# Designing a minibinder against a stress-response A/B barrel protein

The target is a stress-response A/B barrel domain-containing protein.

Target sequence: MHVHCVLVKLHDHTKIDVCRDLMKSMHGRIDDMIDLRVDVNNLDGGYSCDLSLTTTWPDLAAYQRYTTDPVHLEVRAHVLELMADAMTVDYFLDPLDAPAGER

Starting binder sequence: SRSRDRQVDRLARVLARLLRRLGDDEAAREIARIVREGREEGLSPRQIVARLARFLADSGTPARKEALAEMYRLAASDDFSDDFKILLAV

Predicted structure:
């Protein structure tokens, strides 16, 4: 499986719920997406971001098709106005490293 | 910042040329307006590009969807500074 994880910092912290809802609106609308999580930061720190977006895919090719998906590109365009900064990490999940109940 | 301003200008010219080729002269003019007004308002280059993306996405015509996809392709290219790569993070 391929995972794309994004840590997002917003211009305006009062827009966290708006941003989360925009990202979650992709749920059920993107082919081959295994999972979509949007999680909100719960600790006040000088190095903290505001929320994370984590998407899980069967393979890298499925993620690559997502990068040009019209639903994704439309949602991204709305998120961009809220977003002050972001960092990403991409990685493979080995099924053998997953908890036993998820193999 | 002057390099990033020139990159925004180049991006706007490419998008406007594409929109005119696709028959959407109104959108091409709006691209230029968004850049000009964003600068007068004091927006950063990334904020201006975000407004361009929102404009193209909101109307949703085939021409504007193609321009939005082209904008993202250009942001990913080696011709643009890594500062614009953040536009592709989400």
């Amino acid at each position: 499986m391929h995972v794309h994880c994004v840590l997002v910092k917003l211009h305006d912290h009062t827009k966290i719920d708006v941003c989360r809802d925009l990202m979650k609106s992709m749920h059920g609308r993107i082919d081959d997406m295994i999972d979509l999580r949007v999680d909100v930061n719960n600790l006040d720190g000088g190095y903290s971001c505001d929320l994370s977006l984590t998407t899980t895919w069967p393979d890298l090719a499925a993620y690559q098709r997502y990068t040009t998906d019209p639903v994704h590109l439309e949602v991204r365009a709305h998120v961009l106005e809220l977003m002050a900064d972001a960092m990403t990490v991409d990685y493979f999940l080995d099924p053998l490293d997953a908890p036993a109940g998820e193999r | 910042s002057r390099s990033r301003d020139r990159q925004v200008d180049r991006l706007a010219r490419v998008l406007a040329r594409l929109l005119r080729r696709l028959g959407d002269d109104e959108a091409a003019r709006e691209i230029a307006r968004i850049v000009r007004e964003g600068r007068e308002e004091g927006l950063s280059p990334r904020q201006i590009v975000a407004r361009l993306a929102r404009f193209l996405a909101d109307s949703g015509t085939p021409a504007r969807k193609e321009a939005l996809a082209e904008m993202y392709r250009l942001a990913a290219s080696d011709d643009f500074s890594d500062d614009f790569k953040i536009l592709l993070a989400v």

All structures here are computed models, and every binding outcome is a prediction drawn from them, not a measurement.

## Helices 3 and 5 of the binder

Step 1 makes the swaps D58I, I86E and L88F. Binder D58 hydrogen-bonds to target H78, I86 rests against target D85 and A86, and L88 meets target R76 through packing and a backbone hydrogen bond. The combination is predicted to weaken binding greatly, and no reliable pose emerges. Isoleucine cannot replace the aspartate's hydrogen bond, and glutamate may be repelled by target D85.

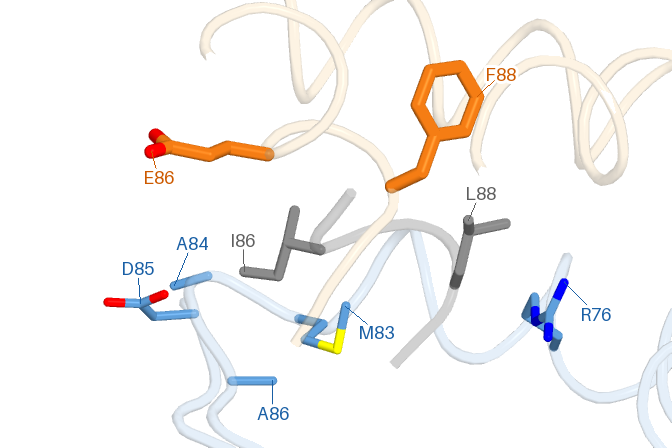
I86E and L88F overlaid on the earlier pose near target R76, D85 and A86, with old side chains gray, new ones orange and target residues blue. These views use one predicted model apiece and draw its polar contacts as dashes; the discussion ignores those that don't recur across predictions.

Step 2 combines L11I, R51K and I86V. Binder L11, in helix 1, has no stable target contact, R51 grazes target E81, and I86 lies against target D85 and A86. Binding is predicted to strengthen, and this becomes the working design. The contacts are essentially unchanged and do not explain the gain, though valine evidently suffices at position 86.

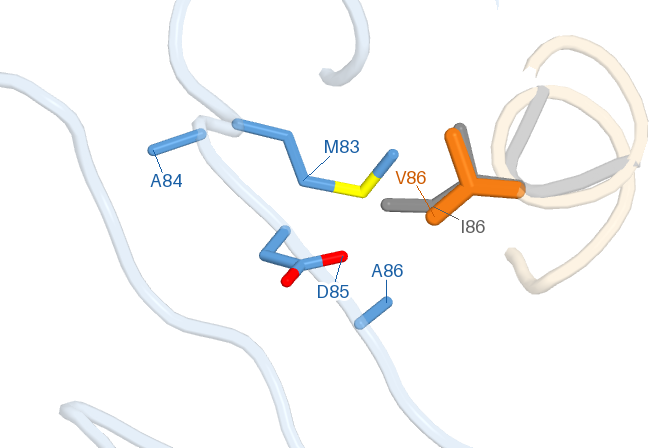
I86V beside target M83, A84, D85 and A86.

Step 3 alters helix 3 with R54K, A57E and D58T. Binder R54 forms a salt bridge with target E81 and, like D58, hydrogen-bonds to target H78, while A57 touches target E74. The model predicts much weaker binding. K54 keeps the salt bridge, but neither it nor T58 bonds to H78, and E57 puts a negative charge beside E74. Contacts with target L73 and A77 also drop away elsewhere, suggesting that lost bonds and repulsion unsettle the helix.

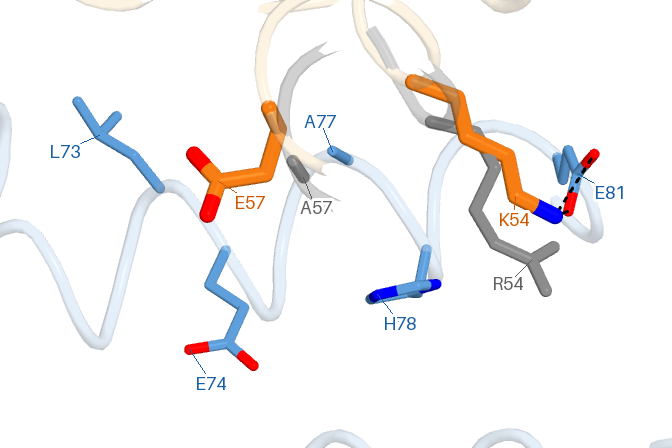
R54K and A57E with target E74, A77, H78 and E81.

## Helix 4 and its neighbours

Step 4 introduces Q7E, E41Q and Y72T. Binder Q7 and E41 make no lasting target contact, whereas Y72, in helix 4, lies against target L73 and R76 and hydrogen-bonds to the backbone of L73 and A77. These swaps are predicted to weaken binding sharply. T72 bonds to R76 and packs against target T67 and T68, while binder D58 loses its bond to target H78. Threonine is probably too short to do the tyrosine's job, and the interface rearranges.

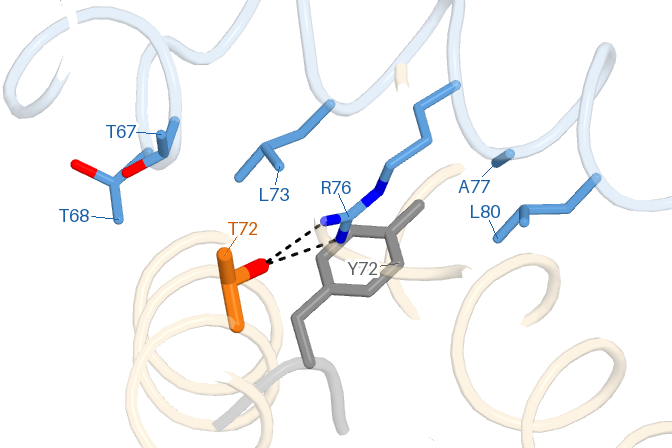
Y72T among target T67, T68, L73, R76 and A77.

Step 5 pairs Y72W, at that same tyrosine, with L68I and A89H. Binder L68 touches target L73, and the backbone of A89 bonds to target H4. Predicted binding falls steeply, with no dependable pose. The larger indole may not fit the tyrosine's site, although either other swap could contribute.

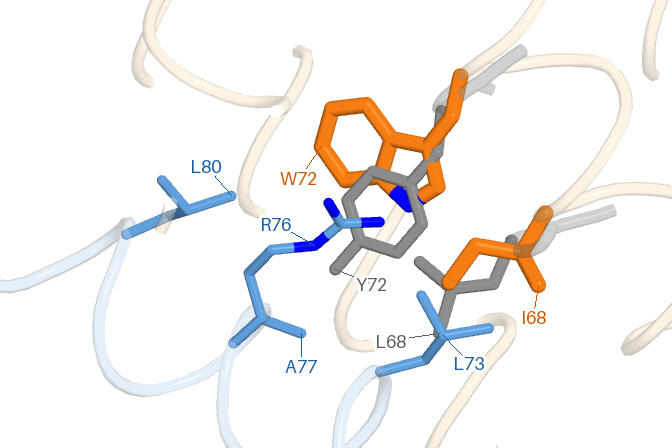
Y72W and L68I near target L73, R76, A77 and L80.

Step 6, D58E with Y72H, changes binder side chains that hydrogen-bond to target H78 and to the nearby target backbone, respectively. It is predicted to weaken binding severely, and the complex cannot be modelled with confidence. Glutamate keeps the charge and histidine keeps a ring, so exact reach may matter more than chemical resemblance.

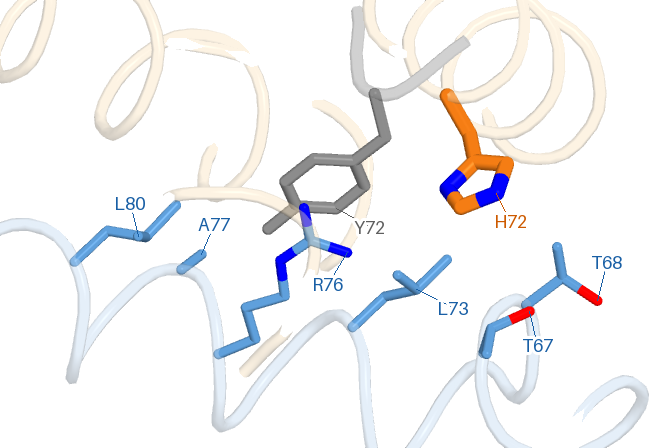
Y72H with target T67, L73, R76 and A77.

## The C-terminal segment and adjoining helices

Step 7 applies V86A, L87H and L88S. Binder V86 contacts target D85 and A86, L87 contacts target L80, and the L88 backbone bonds to target R76. Binding is expected to be far weaker, and the binder finds no convincing placement. Shrinking these side chains or making them polar plausibly removes the nonpolar surface that seats the segment.

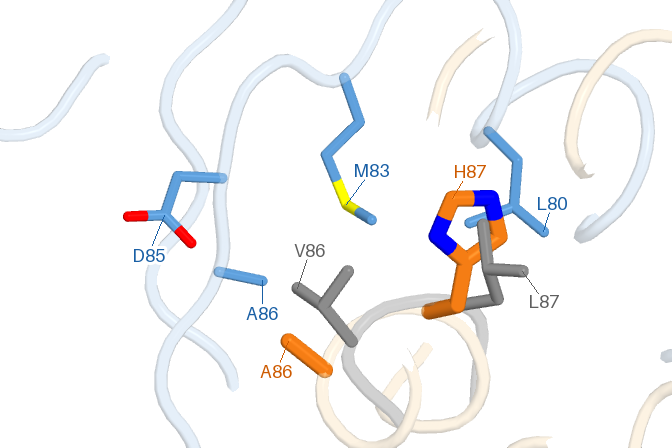
V86A and L87H beside target L80, M83, D85 and A86.

Step 8 brings together R54K and L88F, where the binder's arginine spans target H78 and E81 and its leucine's backbone holds target R76. The pair is predicted to weaken binding greatly, leaving the pose unresolved. Lysine may again miss H78, or phenylalanine may crowd its surroundings.

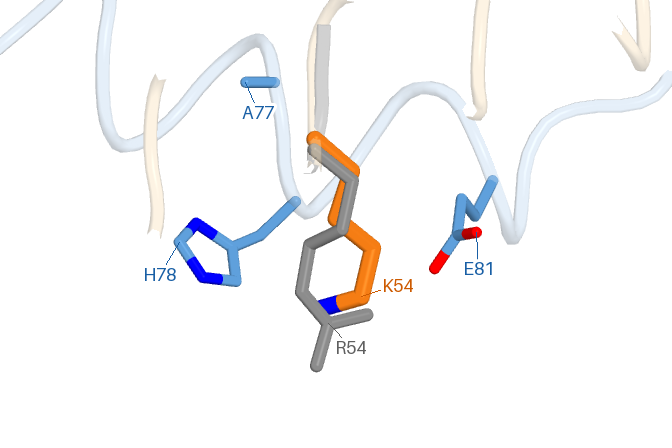
R54K overlaid on the earlier pose near target A77, H78 and E81.

Step 9 tests A69M and Y72V. Binder A69 only brushes target L73, while Y72 both packs and hydrogen-bonds there. A large predicted loss follows, without a trustworthy pose. Valine offers neither ring nor hydroxyl, a likely cause, though the added methionine cannot be excluded.

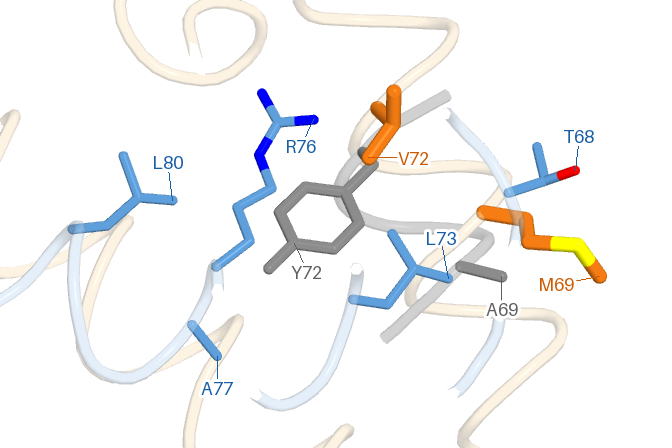
Y72V and A69M near target T68, L73, R76 and A77.

Step 10 joins A50G to L88F. Binder A50 sits against target L80 and E81, and L88 has its backbone bond to target R76. Binding is predicted to weaken drastically, and no pose is well supported. Glycine removes a packing methyl group and may loosen helix 3. L88F is also suspect, since it recurs in poorly faring variants, but it never appears alone.

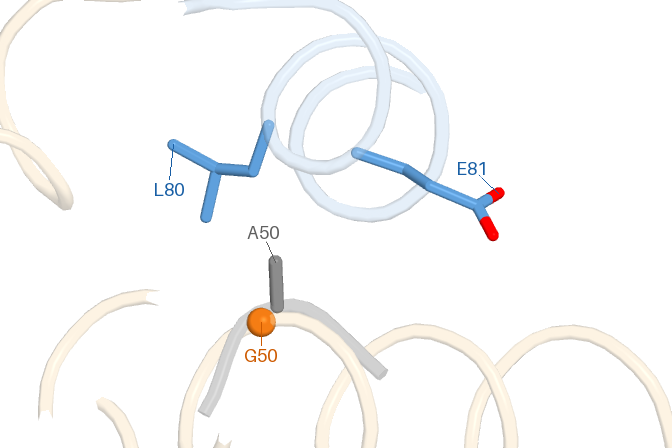
A50G next to target L80 and E81.

## The interface margins and the tyrosine site

Step 11 makes E41Q in helix 2 and R64T in helix 4. Neither binder residue touches the target consistently. The swaps are predicted to strengthen binding, and both enter the working design. The new side chains also lack steady contacts, so any effect is presumably indirect, perhaps through the binder's fold or charge distribution.

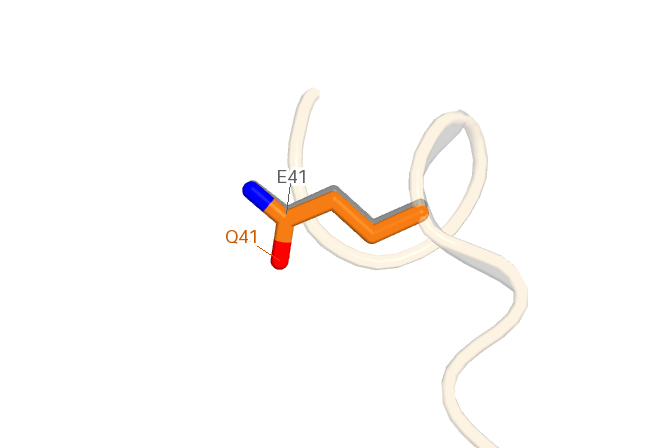
E41Q, with no target residue near enough to draw.

Step 12 comprises R54H, Y72F and V90L. Binder R54 and Y72 hold target H78 and E81, and L73, R76 and A77, respectively. The terminal V90 packs against target M23 and V79, with backbone bonds to target H72 and R76. Binding is predicted to weaken. H54 trades the salt bridge for a hydrogen bond to E81 and no longer bonds to H78. F72 still packs but loses the backbone bonds, while L90 reaches target L53 and shifts its backbone bonds to target H4 and Y66. The extra packing apparently fails to repay the lost polar contacts.

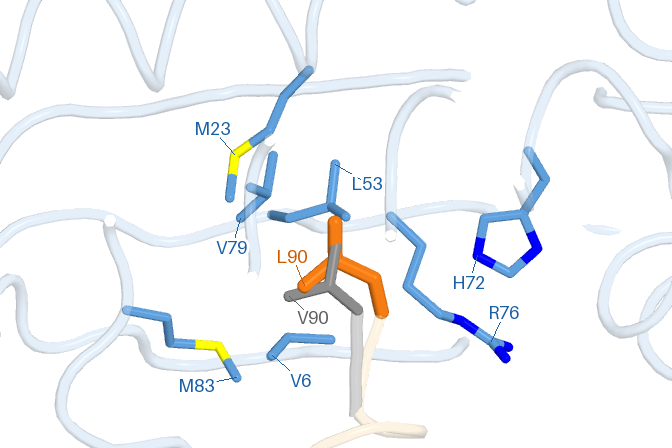
V90L among target M23, L53, H72, R76 and V79.

Step 13 adds D5Q and M71L, at binder positions without steady target contacts, to Y72H, at the tyrosine beside target L73 and R76. The prediction is a large weakening of binding. The new histidine touches target T67, L73 and R76 and bonds to R76, but the bonds to the target backbone vanish, as does binder L88's bond to R76. Histidine probably cannot reach where the hydroxyl does.

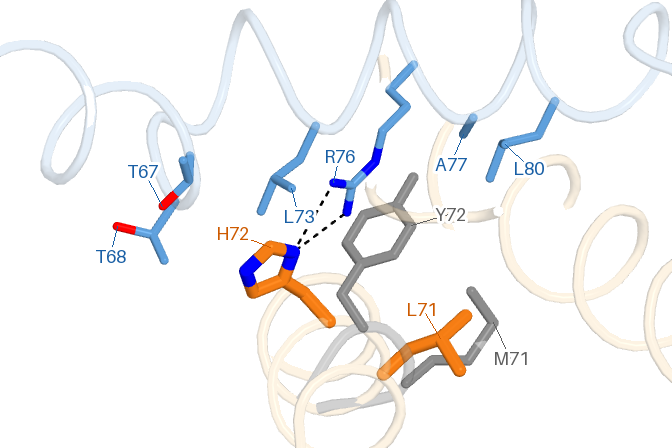
Y72H and M71L with target T67, L73, R76 and A77.

Step 14 uses D5Q and A69L. Binder D5 has no regular partner, and A69 lightly touches target L73. This is predicted to weaken binding. L69 now packs against L73, but binder L68 loses contact with target A77 and Y72 loses its bond to that residue's backbone. The added bulk may push helix 4 out of position.

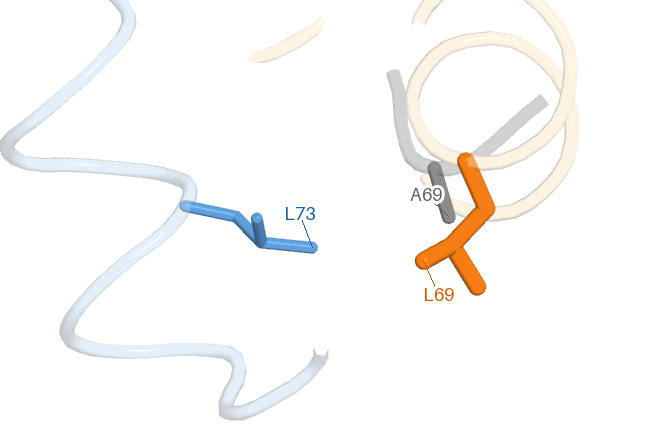
A69L beside target L73.

Step 15 combines V14I and R39Q, neither in steady contact with the target, with Y72H at the binder's backbone-bonding tyrosine. Modelled binding is far weaker, and the placement is uncertain. The outcome matches the other histidine variants at this position, which points to that shared swap without isolating it.

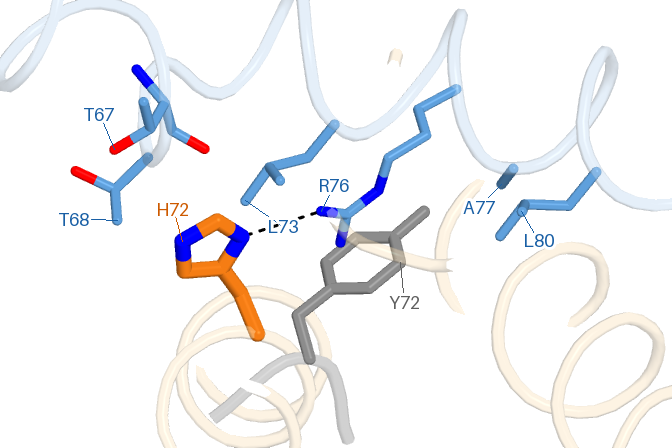
Y72H near target T68, L73, R76 and L80.

## Nonpolar contacts and the chain end

Step 16 makes A53Q, L68D and L87V. Binder A53 touches target A77, L68 touches target L73 and A77, and L87 touches target L80. Together they are predicted to weaken binding heavily, and no credible pose forms. A bulkier polar group and a charge likely suit this nonpolar patch poorly, and valine may fall short of L80.

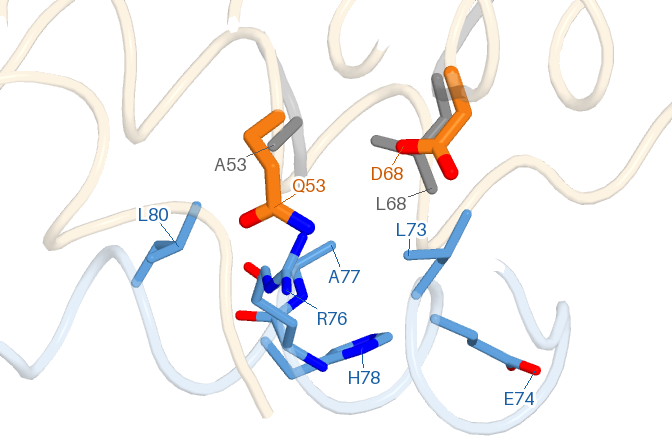
L68D and A53Q overlaid on the earlier pose near target L73, A77 and L80.

Step 17 introduces R54G, A89Y and V90E. Binder R54 engages target H78 and E81, the A89 backbone bonds to target H4, and V90 nestles against target M23 and V79. Predicted binding is much weaker, with no settled pose. Glycine forfeits the arginine's side-chain contacts, and glutamate would bring charge into a hydrophobic site, either of which could explain the loss.

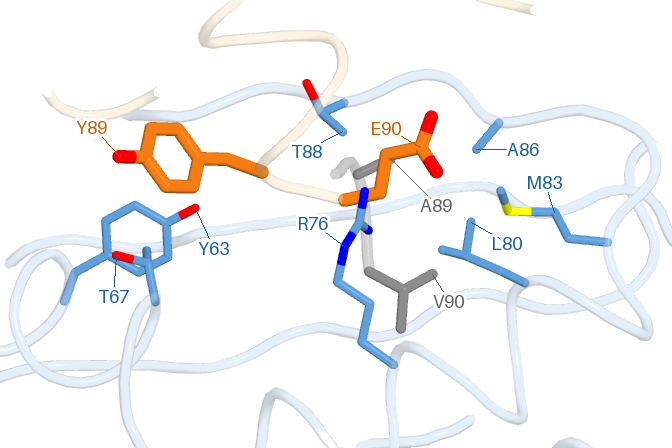
V90E and A89Y near target Y63, R76, L80 and M83.

## What the target asks of a binder

The best design comes from step 11 and carries L11I, E41Q, R51K, R64T and I86V. It is predicted to bind much more strongly than the start, with a confidently modelled interface. In that model, binder K51 forms a salt bridge with target E81, and R46 forms one with target D85 while bonding to the backbone of target A84.

Final binder sequence: SRSRDRQVDRIARVLARLLRRLGDDEAAREIARIVREGREQGLSPRQIVAKLARFLADSGTPATKEALAEMYRLAASDDFSDDFKVLLAV

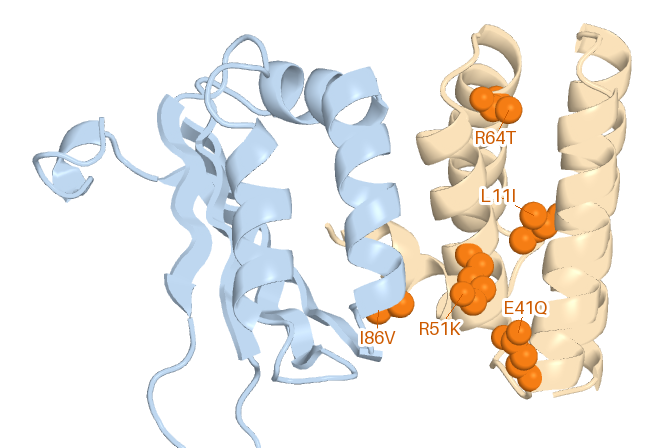
The final complex, with the target pale blue, the binder pale orange and side chains that differ from the start as orange spheres.

The predictions favor a binder that grips the target's helix around L73 to E81 with well-matched side chains, although the combined swaps leave individual contributions uncertain. Binder position 72 favors tyrosine, whose ring packs while its hydroxyl reaches the target backbone. Arginine at 54 and aspartate at 58 hold target H78, and positive charges at 46, 51 and 54 complement target D85 and E81.

Around these, the models favor alanines at binder positions 50, 53, 57 and 69, leucines at 68, 87 and 88, and modest branched side chains at 86 and 90. The backbone of the binder's last residues should remain placed to bond with target H4, H72 and R76. The predictions disfavor negative charge beside target E74 or D85, polar groups at the nonpolar contacts, and extra bulk that displaces existing hydrogen bonds. The predicted gains come from mild swaps at the interface edge or away from it, with the central contacts left intact.